Antibody Fv designs against an Allomuricauda DUF3127 domain-containing protein

This site on the DUF3127 domain-containing protein from Allomuricauda asked a binder to satisfy several kinds of chemistry at once. An aspartate-rich helical stretch lay beside strands that presented aromatic rings, charges of both signs and backbone groups available for hydrogen bonding.

Target sequence: MDIDIIGVVHHKGEIETFGQNGFQKATVTMMTVEQNPQYYPVELWQHNTDLLDDLEEGKNYKIRCGLRGRIGETQNGSRAFLSLVGWKVTPL

Starting antibody Fv: VH: QVQLVQSGAEVKKPGASVKVSCKASGYTFTKFSIHWVRQAPGQGLEWMGWIKPKSGETNFAQIFQGRVTLTRDTSISTAYMDLNRLKSDDTAVYYCARDPRGIEEDPDYDDQVWGAGTTVTVSS VL: DIQMTQSPSSLSASVGDRVTITCQASQDVIFFVNWYQQQPGKAPKLLIYDAKRLDTGVPSRFSGSGSGTDFTFTISSLQPEDIGTYYCQQGYGTHTFGGGTKLEIK

Predicted complex (target, then binder):
Amino acid sequence: MDIDIIGVVHHKGEIETFGQNGFQKATVTMMTVEQNPQYYPVELWQHNTDLLDDLEEGKNYKIRCGLRGRIGETQNGSRAFLSLVGWKVTPL
Amino acid sequence: QVQLVQSGAEVKKPGASVKVSCKASGYTFTKFSIHWVRQAPGQGLEWMGWIKPKSGETNFAQIFQGRVTLTRDTSISTAYMDLNRLKSDDTAVYYCARDPRGIEEDPDYDDQVWGAGTTVTVSS
Amino acid sequence: DIQMTQSPSSLSASVGDRVTITCQASQDVIFFVNWYQQQPGKAPKLLIYDAKRLDTGVPSRFSGSGSGTDFTFTISSLQPEDIGTYYCQQGYGTHTFGGGTKLEIK
């Protein structure tokens, strides 16, 4: 299931590397342009971290994201977690 | 047009080293990762590693750790693969390939691009 | 490195047949699996990326599916030009190709 996040790049996170295989991820916070702005963490995984160079803070983009849900264990039991995983960028 | 042009065929003796070049044109070299893949005669594809030209960061297949070095020269848009301590089973065609990039400014951004390959022959 | 076990190693089929090739990763690779076609004397050609996404210009008879460890590549109706060797490839950090599937036309 894919959705589009449309807005302004509020913050570009740095590339983080995980595990012995070198999995890479970066988070871009998108802010919607509306009266009550919403802030969405859009994750870029693996080769899509290269898209960071096409994203400028303060500029408008549409980022097509896949929805990724998982079950994680917390000190309060099992909980569902959701990630917005961006894979295509359209400058606006 | 996007191209990756590789250096010419090499013949080497066991124990030597080889350096294969991959010159990029038609796009912004520093925006795309470059992979190196080889194929021995009659065999399957074998991934060697990638390099990010902007930072110089690399990652390698475990079997090539310590023998392969991936570099680039951003001033001439060229990636390099060095393989040392060559053995006869390093005889292969060596390819460079550019990752795709999901941005709609240029339809060629979605394409993976391969070089034509460089034959390296290691024989006594 | 993550192993990719590709099956079958070869197969023979007639024009119009549905062809299925599978790959199993030794650990969870999420969706980071690509499928390549290689014809003799040529560089590999990417067909499917990120498990299911069709590369630009690739005919719609090619498709991919799966997530986690089990991945499937399908040609819905085999054409004569589809002869070649097909490879899966995982890209979770490092990359690994499967052993390949040689496809022959009867």
């Amino acid at each position: 299931m894919d959705i589009d996040i449309i807005g302004v790049v509020h913050h570009k996170g740095e590339i983080e590397t995980f595990g012995q295989n070198g999995f890479q991820k970066a988070t871009v916070t998108m802010m919607t342009v509306e009266q009550n702005p919403q802030y969405y963490p859009v994750e870029l995984w693996q080769h899509n971290t290269d898209l960071l160079d096409d994203l400028e803070e303060g500029k408008n983009y549409k980022i097509r994201c896949g929805l990724r849900g998982r079950i994680g264990e917390t000190q309060n039991g099992s909980r569902a977690f959701l990630s917005l995983v961006g894979w295509k960028v359209t400058p606006l | 047009q996007v191209q990756l042009v590789q250096s010419g065929a090499e013949v080497k003796k066991p124990g030597a080293s080889v350096k294969v070049s991959c010159k990029a044109s038609g796009y912004t070299f520093t925006k795309f990762s470059i992979h190196w893949v080889r194929q021995a005669p009659g065999q399957g594809l074998e991934w060697m590693g990638w390099i990010k030209p902007k930072s110089g960061e690399t990652n390698f297949a475990q079997i090539f750790q310590g023998r392969v070095t991936l570099t680039r020269d951003t001033s001439i848009s060229t990636a390099y693969m060095d393989l040392n301590r060559l053995k006869s089973d390093d005889t292969a065609v060596y390819y460079c390939a550019r990752d795709p990039r999901g941005i709609e400014e240029d339809p060629d951004y979605d394409d993976q691009v391969w070089g034509a390959g460089t034959t390296v022959t290691v024989s006594s | 490195d993550i192993q990719m076990t590709q099956s079958p190693s070869s197969l023979s089929a007639s024009v119009g047949d549905r062809v299925t090739i599978t790959c199993q990763a030794s650990q969870d690779v999420i969706f980071f699996v690509n499928w390549y076609q290689q014809q003799p004397g040529k560089a590999p050609k990417l067909l499917i990326y990120d498990a299911k996404r069709l590369d630009t210009g690739v005919p719609s008879r090619f498709s991919g599916s799966g997530s986690g460890t089990d991945f499937t590549f399908t040609i819905s109706s085999l054409q004569p030009e589809d002869i070649g060797t097909y490879y899966c490839q995982q890209g979770y950090g490092t990359h690994t190709f499967g052993g390949g599937t040689k496809l022959e036309i009867k």

All structures and binding effects described here were computed, not measured. Numbering is sequential along each chain and follows no antibody scheme. Binder residues are marked heavy or light, and unmarked residues belong to the target.

In the starting design, heavy K31, heavy K54 and heavy R101 formed salt bridges with the acidic helix, while heavy G102 and heavy E104 paired their backbones with that of V89. Hydrophobic CDR-L1 side chains covered F23 and W45, and light R53 reached D2 and W87. This design was the first reference, the running best from which each mutant was made and against which it was judged.

Heavy F32->K was predicted to be harmless but brought no gain, so the reference stood. Both side chains at this CDR-H1 position only grazed target D50, and the added positive charge found no salt bridge. Heavy R101 lost its contacts with D50 and L51 at no evident net cost.

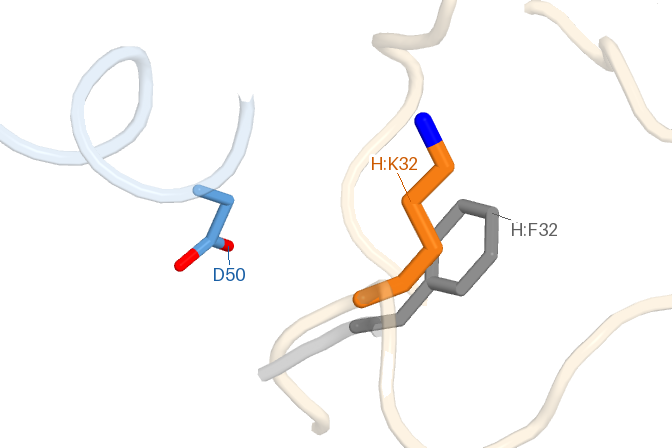
Heavy F32->K is shown beside target D50, with the old side chain gray, the new one orange and the target blue. Dashes in these pictures mark polar contacts in a single prediction; the description keeps to bonds found in a majority of the models.

Light G91->S ranked better and became the reference. This CDR-L3 position exchanged a backbone hydrogen bond to Q46 for marginal contact with H47. Neighboring light Y92 took up a backbone bond to Q46 and rested against N21. Farther away, heavy K52 gained a salt bridge to D50, while hydrogen bonds from heavy S33 to D50, heavy K52 to T49 and heavy E57 to Q24 disappeared. The benefit may have come from this rearrangement, since the serine itself touched little.

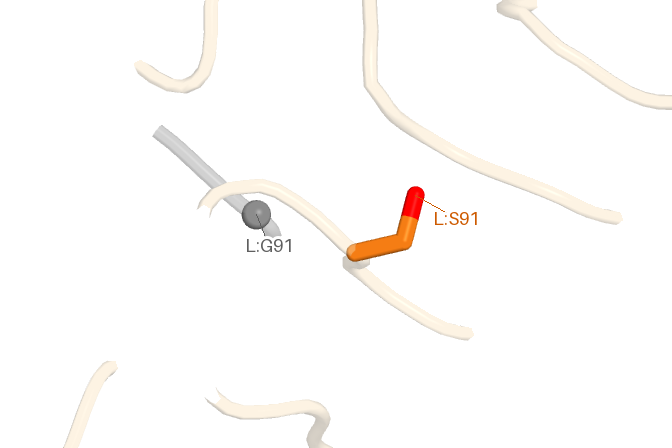
Light G91->S is shown with no target residue near enough to be drawn.

With light R53->K, predicted affinity decreased, and the change was dropped. Lysine kept this CDR-L2 position against W87 but lost the salt bridge to D2. Elsewhere, light I30 left F23 and heavy S33 regained its bond to D50. Positive charge alone seemed insufficient, perhaps because engaging D2 required arginine's longer reach and broad guanidinium group.

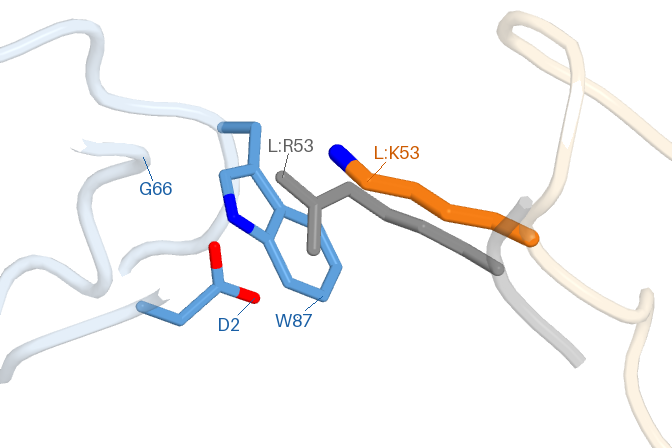
Light R53->K is shown with target D2, G66 and W87.

Heavy R101->P + heavy D110->N + light A51->S + light H95->Y scored far below the reference. The mutant could not be placed reliably on the target, so its contacts were unknown. Previously, heavy R101 had bonded to D54 and the backbone of D50, heavy D110 had paired with K88, and neither light position had made steady contact. Removing those charges or constraining CDR-H3 with proline could have hurt, but no single change could be blamed.

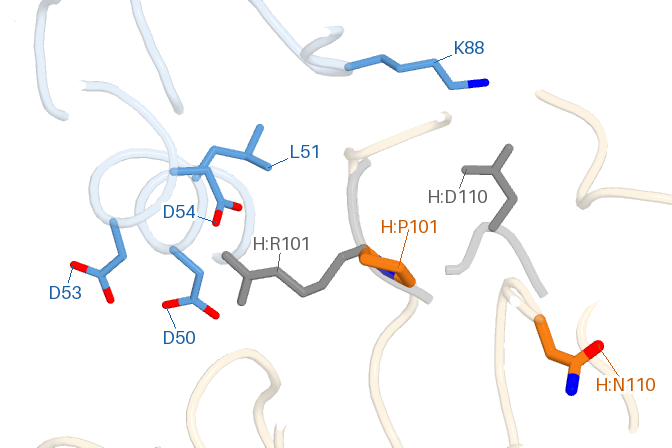
Heavy R101->P + heavy D110->N are shown with target D50, L51, D53, D54 and K88.

Light H95->Y on its own increased predicted affinity and was carried forward. Histidine at this CDR-L3 position had no persistent target contact, and the larger tyrosine just brushed H47, too little to explain the gain. The result did suggest that this change had not by itself caused the preceding loss.

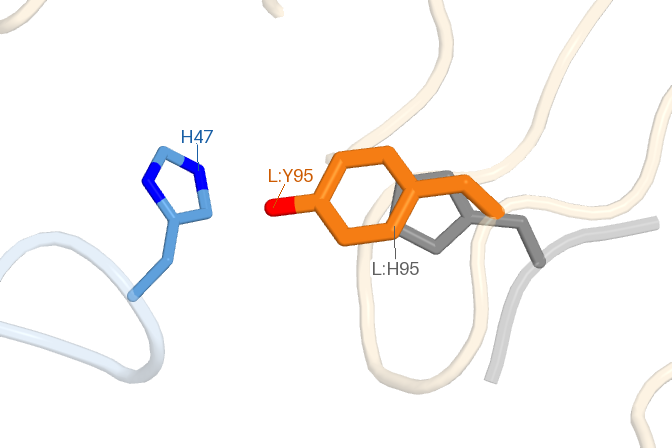
Light H95->Y appears beside target H47.

The predicted effect of light S91->L was strongly negative, and serine stayed. Where serine had skimmed H47, leucine made a backbone hydrogen bond to Q46. Contacts also appeared between heavy R101 and D54, light Q27 and N21, and light I30 and R68, but light Y92 stopped packing against Q46. Because glycine and serine both fared better, the bulky leucine may have crowded CDR-L3.

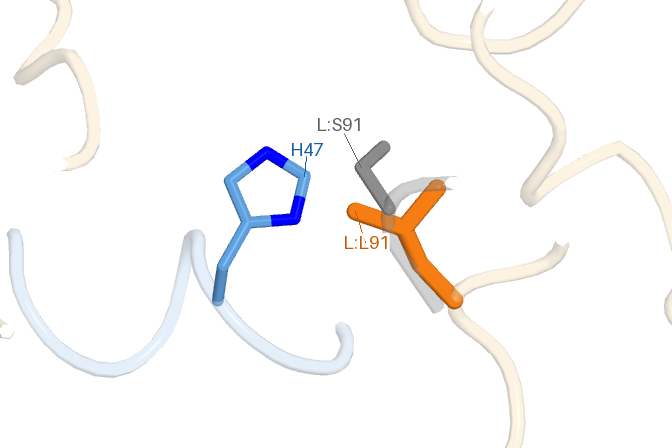
Light S91->L appears beside target H47.

Light I30->S + light F31->Y + light F32->S + light A51->S scored above the reference and replaced it. In CDR-L1, light S30 kept contact with W45 but released F23, and light Y31 kept R68 but released W45. Light S32 traded the phenylalanine's packing against W45, Q46 and H47 for a hydrogen bond to R68. Light S51, like the alanine, had no steady partner.

The binder also shifted on the target. Heavy S33 gained hydrogen bonds to D50 and heavy W50 met Q24, while light Y92 lost its hold on Q46. A smaller, more polar CDR-L1 surface may have suited the charged R68 and let the heavy chain settle differently, although the credit belonged to the set as a whole.

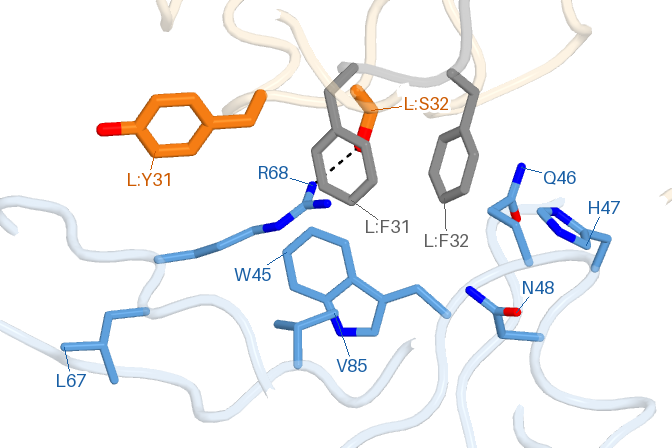
Light F32->S + light F31->Y are shown with target W45, Q46, H47, N48, L67, R68 and V85.

Light R53->Y was predicted to be very harmful and was not kept. Arginine had formed a salt bridge with D2 and lain against W87, despite sitting near the like-charged R68. Tyrosine touched D2 and hydrogen-bonded to it but gave up W87. A neutral hydrogen bond was apparently a poor substitute for an ion pair combined with contact to the indole ring.

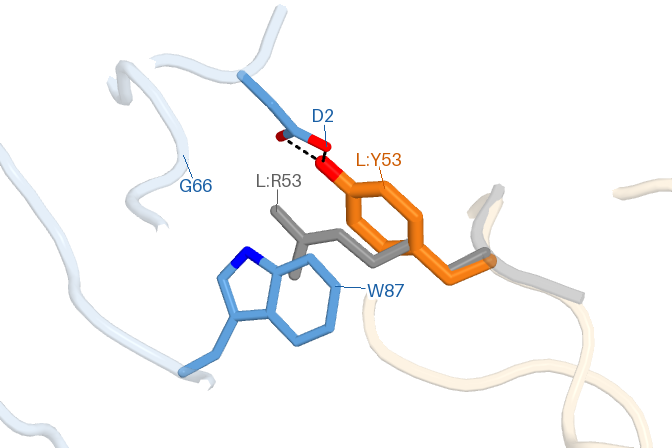
Light R53->Y is drawn among target D2, G66 and W87.

Heavy W50->S + heavy D110->G + light Y49->H + light Y95->W ranked far worse, and no dependable binding arrangement emerged. All of these positions had been engaged in the reference: heavy W50 with Q24, heavy D110 with K88, the framework residue light Y49 with W87, and light Y95 with Q46 and the backbone of H47. The changes altered aromatic size and removed a charge together, so their effects could not be separated.

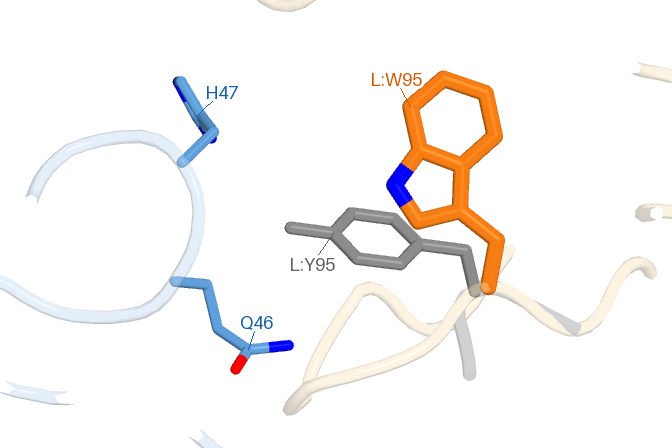
Light Y95->W is laid onto the earlier design's pose, with target Q46 and H47.

Predicted affinity decreased sharply with heavy K31->M + heavy K52->F + heavy R101->K + heavy D110->S, which also lacked a trustworthy pose. In the reference, heavy K52 in CDR-H2 had bonded to T49 and D50, heavy R101 had engaged D50, L51 and D54, and heavy K31 had only skirted that helix. Removing positive charge opposite the aspartates was a plausible cause, but heavy D110, the partner of K88, was replaced at the same time.

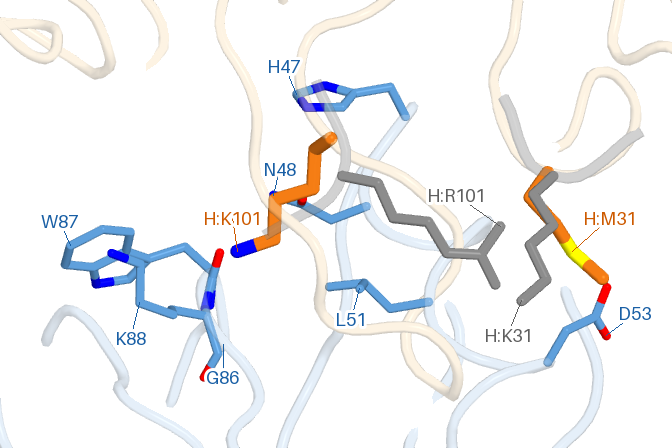
Heavy R101->K + heavy K31->M are laid onto the earlier design's pose, with target H47, N48, L51, D53, G86, W87 and K88.

Heavy S33->Q + heavy G102->E + heavy E104->Y + light Y31->G scored below the reference and was set aside. Heavy Q33 lay against H47 instead of hydrogen-bonding to D50. Heavy E102 preserved the backbone bond to V89 and added contact with K88, but heavy Y104 lost the glutamate's contacts with K88, V89 and T90 and merely grazed D54. Light G31 scarcely reached R68. Meanwhile, heavy K52 moved from T49 and D50 to Q24, and K88 switched its salt bridge from heavy D110 to heavy E105. Poorer pairing with either the strand or the helix could have accounted for the decline.

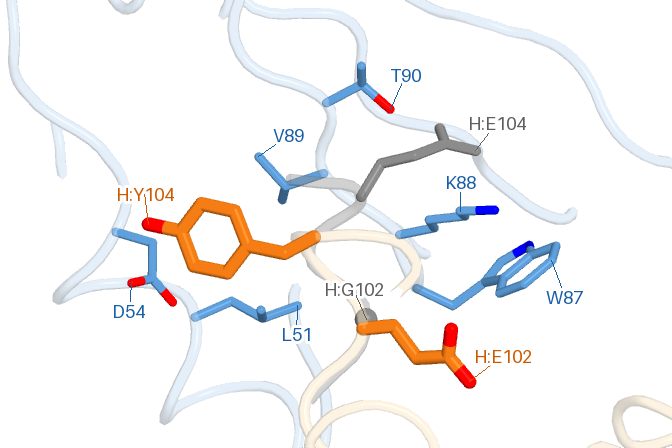
Heavy G102->E + heavy E104->Y are shown with target L51, D54, W87, K88, V89 and T90.

Heavy R101->G left predicted affinity about unchanged, and the reference was retained. Glycine gave up the salt bridge to D54, the bond to the D50 backbone and the packing against L51. The heavy D110 bridge to K88 and the packing of heavy E104 against T90 also went, while heavy K52 gained a bond to Q24 and heavy D99 approached the like-charged D50. The contacts did not explain this tolerance, which suggested that the arginine contributed less than its appearance implied.

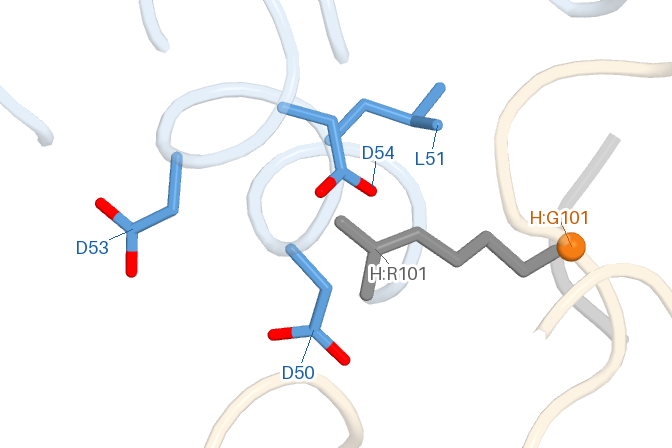
Heavy R101->G is drawn with target D50, L51, D53 and D54.

The predicted effect of heavy K31->R was neutral, so lysine remained. Arginine turned a glancing approach by CDR-H1 into a salt bridge with D54, and heavy R101 gained packing against D50. Ion pairs at a protein surface often barely repay the cost of shedding water, which may have been the case here.

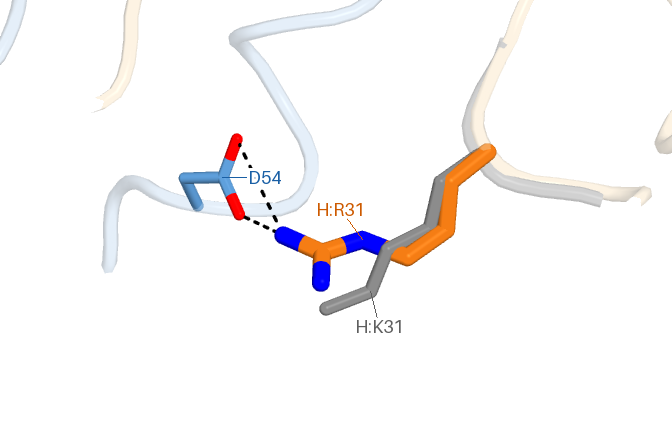
Heavy K31->R appears beside target D54.

Light S30->M ranked worse and was discarded. Methionine kept the contact with W45 and extended to R68, and heavy R101 again packed against D50. However, light S32 lost its hydrogen bond to R68, and light Y95 lost its bond to the H47 backbone. The longer side chain may have disturbed polar contacts worth more than the packing it added.

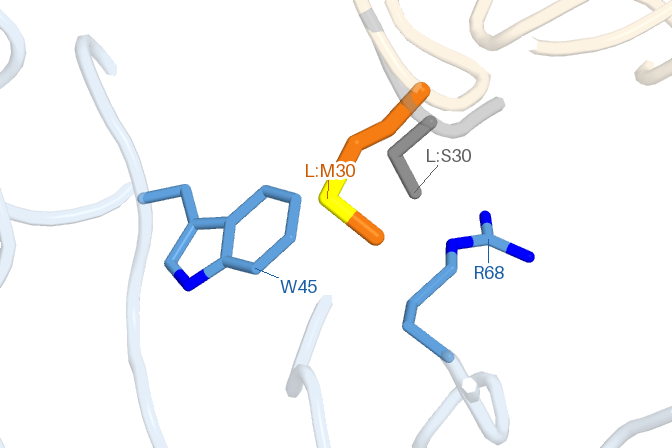
Light S30->M is shown with target W45 and R68.

For light R53->V, the predicted effect was large and negative, and arginine stayed. The short, uncharged valine held neither D2 nor W87, and across the interface heavy I103 came away from P91. Any relief from repulsion by R68 appeared small beside these losses.

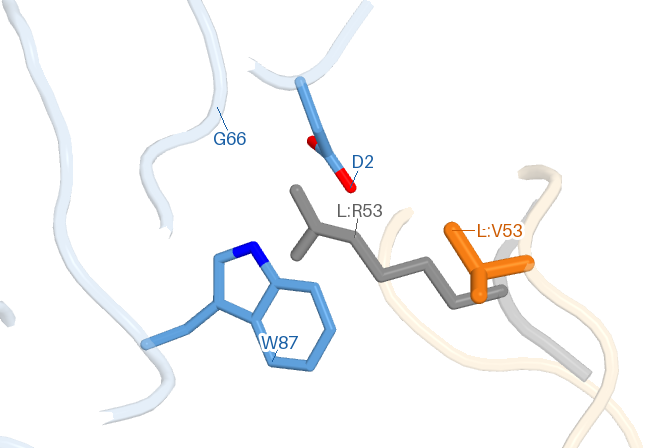
Light R53->V is drawn among target D2, G66 and W87.

Heavy I103->L scored about level with the reference and was not adopted. Leucine preserved this CDR-H3 position's packing against D54 and P91 and also reached V89. The spot seemed to accept either branching pattern in an aliphatic side chain of this size.

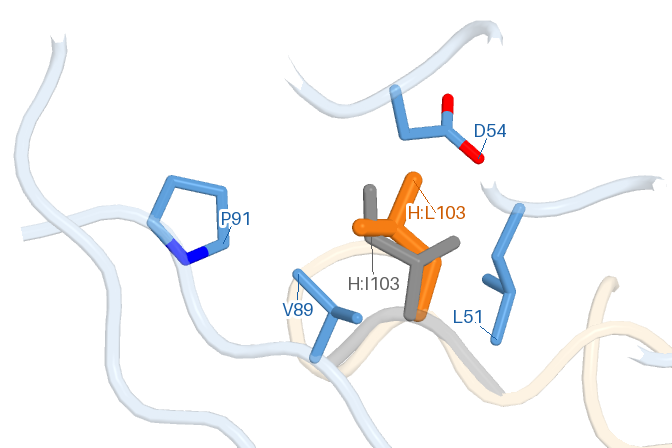
Heavy I103->L is shown with target L51, D54, V89 and P91.

The best design overall carried light I30->S + light F31->Y + light F32->S + light A51->S + light G91->S + light H95->Y, with the heavy chain unchanged. It ranked far better than the start, and its interface was predicted with confidence.

Final design: VH: QVQLVQSGAEVKKPGASVKVSCKASGYTFTKFSIHWVRQAPGQGLEWMGWIKPKSGETNFAQIFQGRVTLTRDTSISTAYMDLNRLKSDDTAVYYCARDPRGIEEDPDYDDQVWGAGTTVTVSS VL: DIQMTQSPSSLSASVGDRVTITCQASQDVSYSVNWYQQQPGKAPKLLIYDSKRLDTGVPSRFSGSGSGTDFTFTISSLQPEDIGTYYCQQSYGTYTFGGGTKLEIK

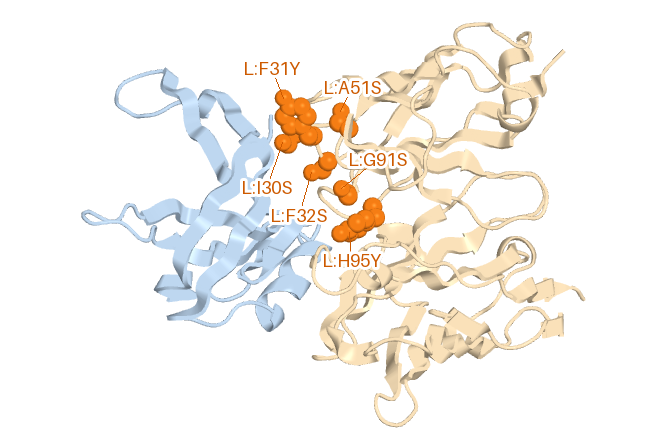
The whole final complex is shown with the target pale blue, the binder pale orange and the side chains that differ from the start as orange spheres.

The predictions most clearly favored keeping light R53 against D2 and W87, where lysine ranked worse and tyrosine and valine far worse. In CDR-L3 they favored the small light S91 and the aromatic light Y95 near Q46 and H47, with light Y92 covering F23 and W45. Around W45 and R68 they preferred light S30, light Y31 and light S32, introduced together with light S51, to the original hydrophobic set. Light D50 also formed a salt bridge with R68 in the final model.

On the heavy chain, the favored design paired the backbones of heavy G102 and heavy E104 with V89, accepted isoleucine or leucine between them, and faced the acidic helix with the hydroxyl of heavy S33 and the positive charges of heavy K52 and heavy K54. Most of these positions were never tested alone. Heavy D110 deserved caution, since every mutant without a reliable pose had replaced it, although its bridge to K88 was lost once without penalty. Salt bridges to D54 appeared optional. The predictions argued against replacing light R53, against adding bulk at light S30 or light S91, and against treating extra contacts as evidence of a better design.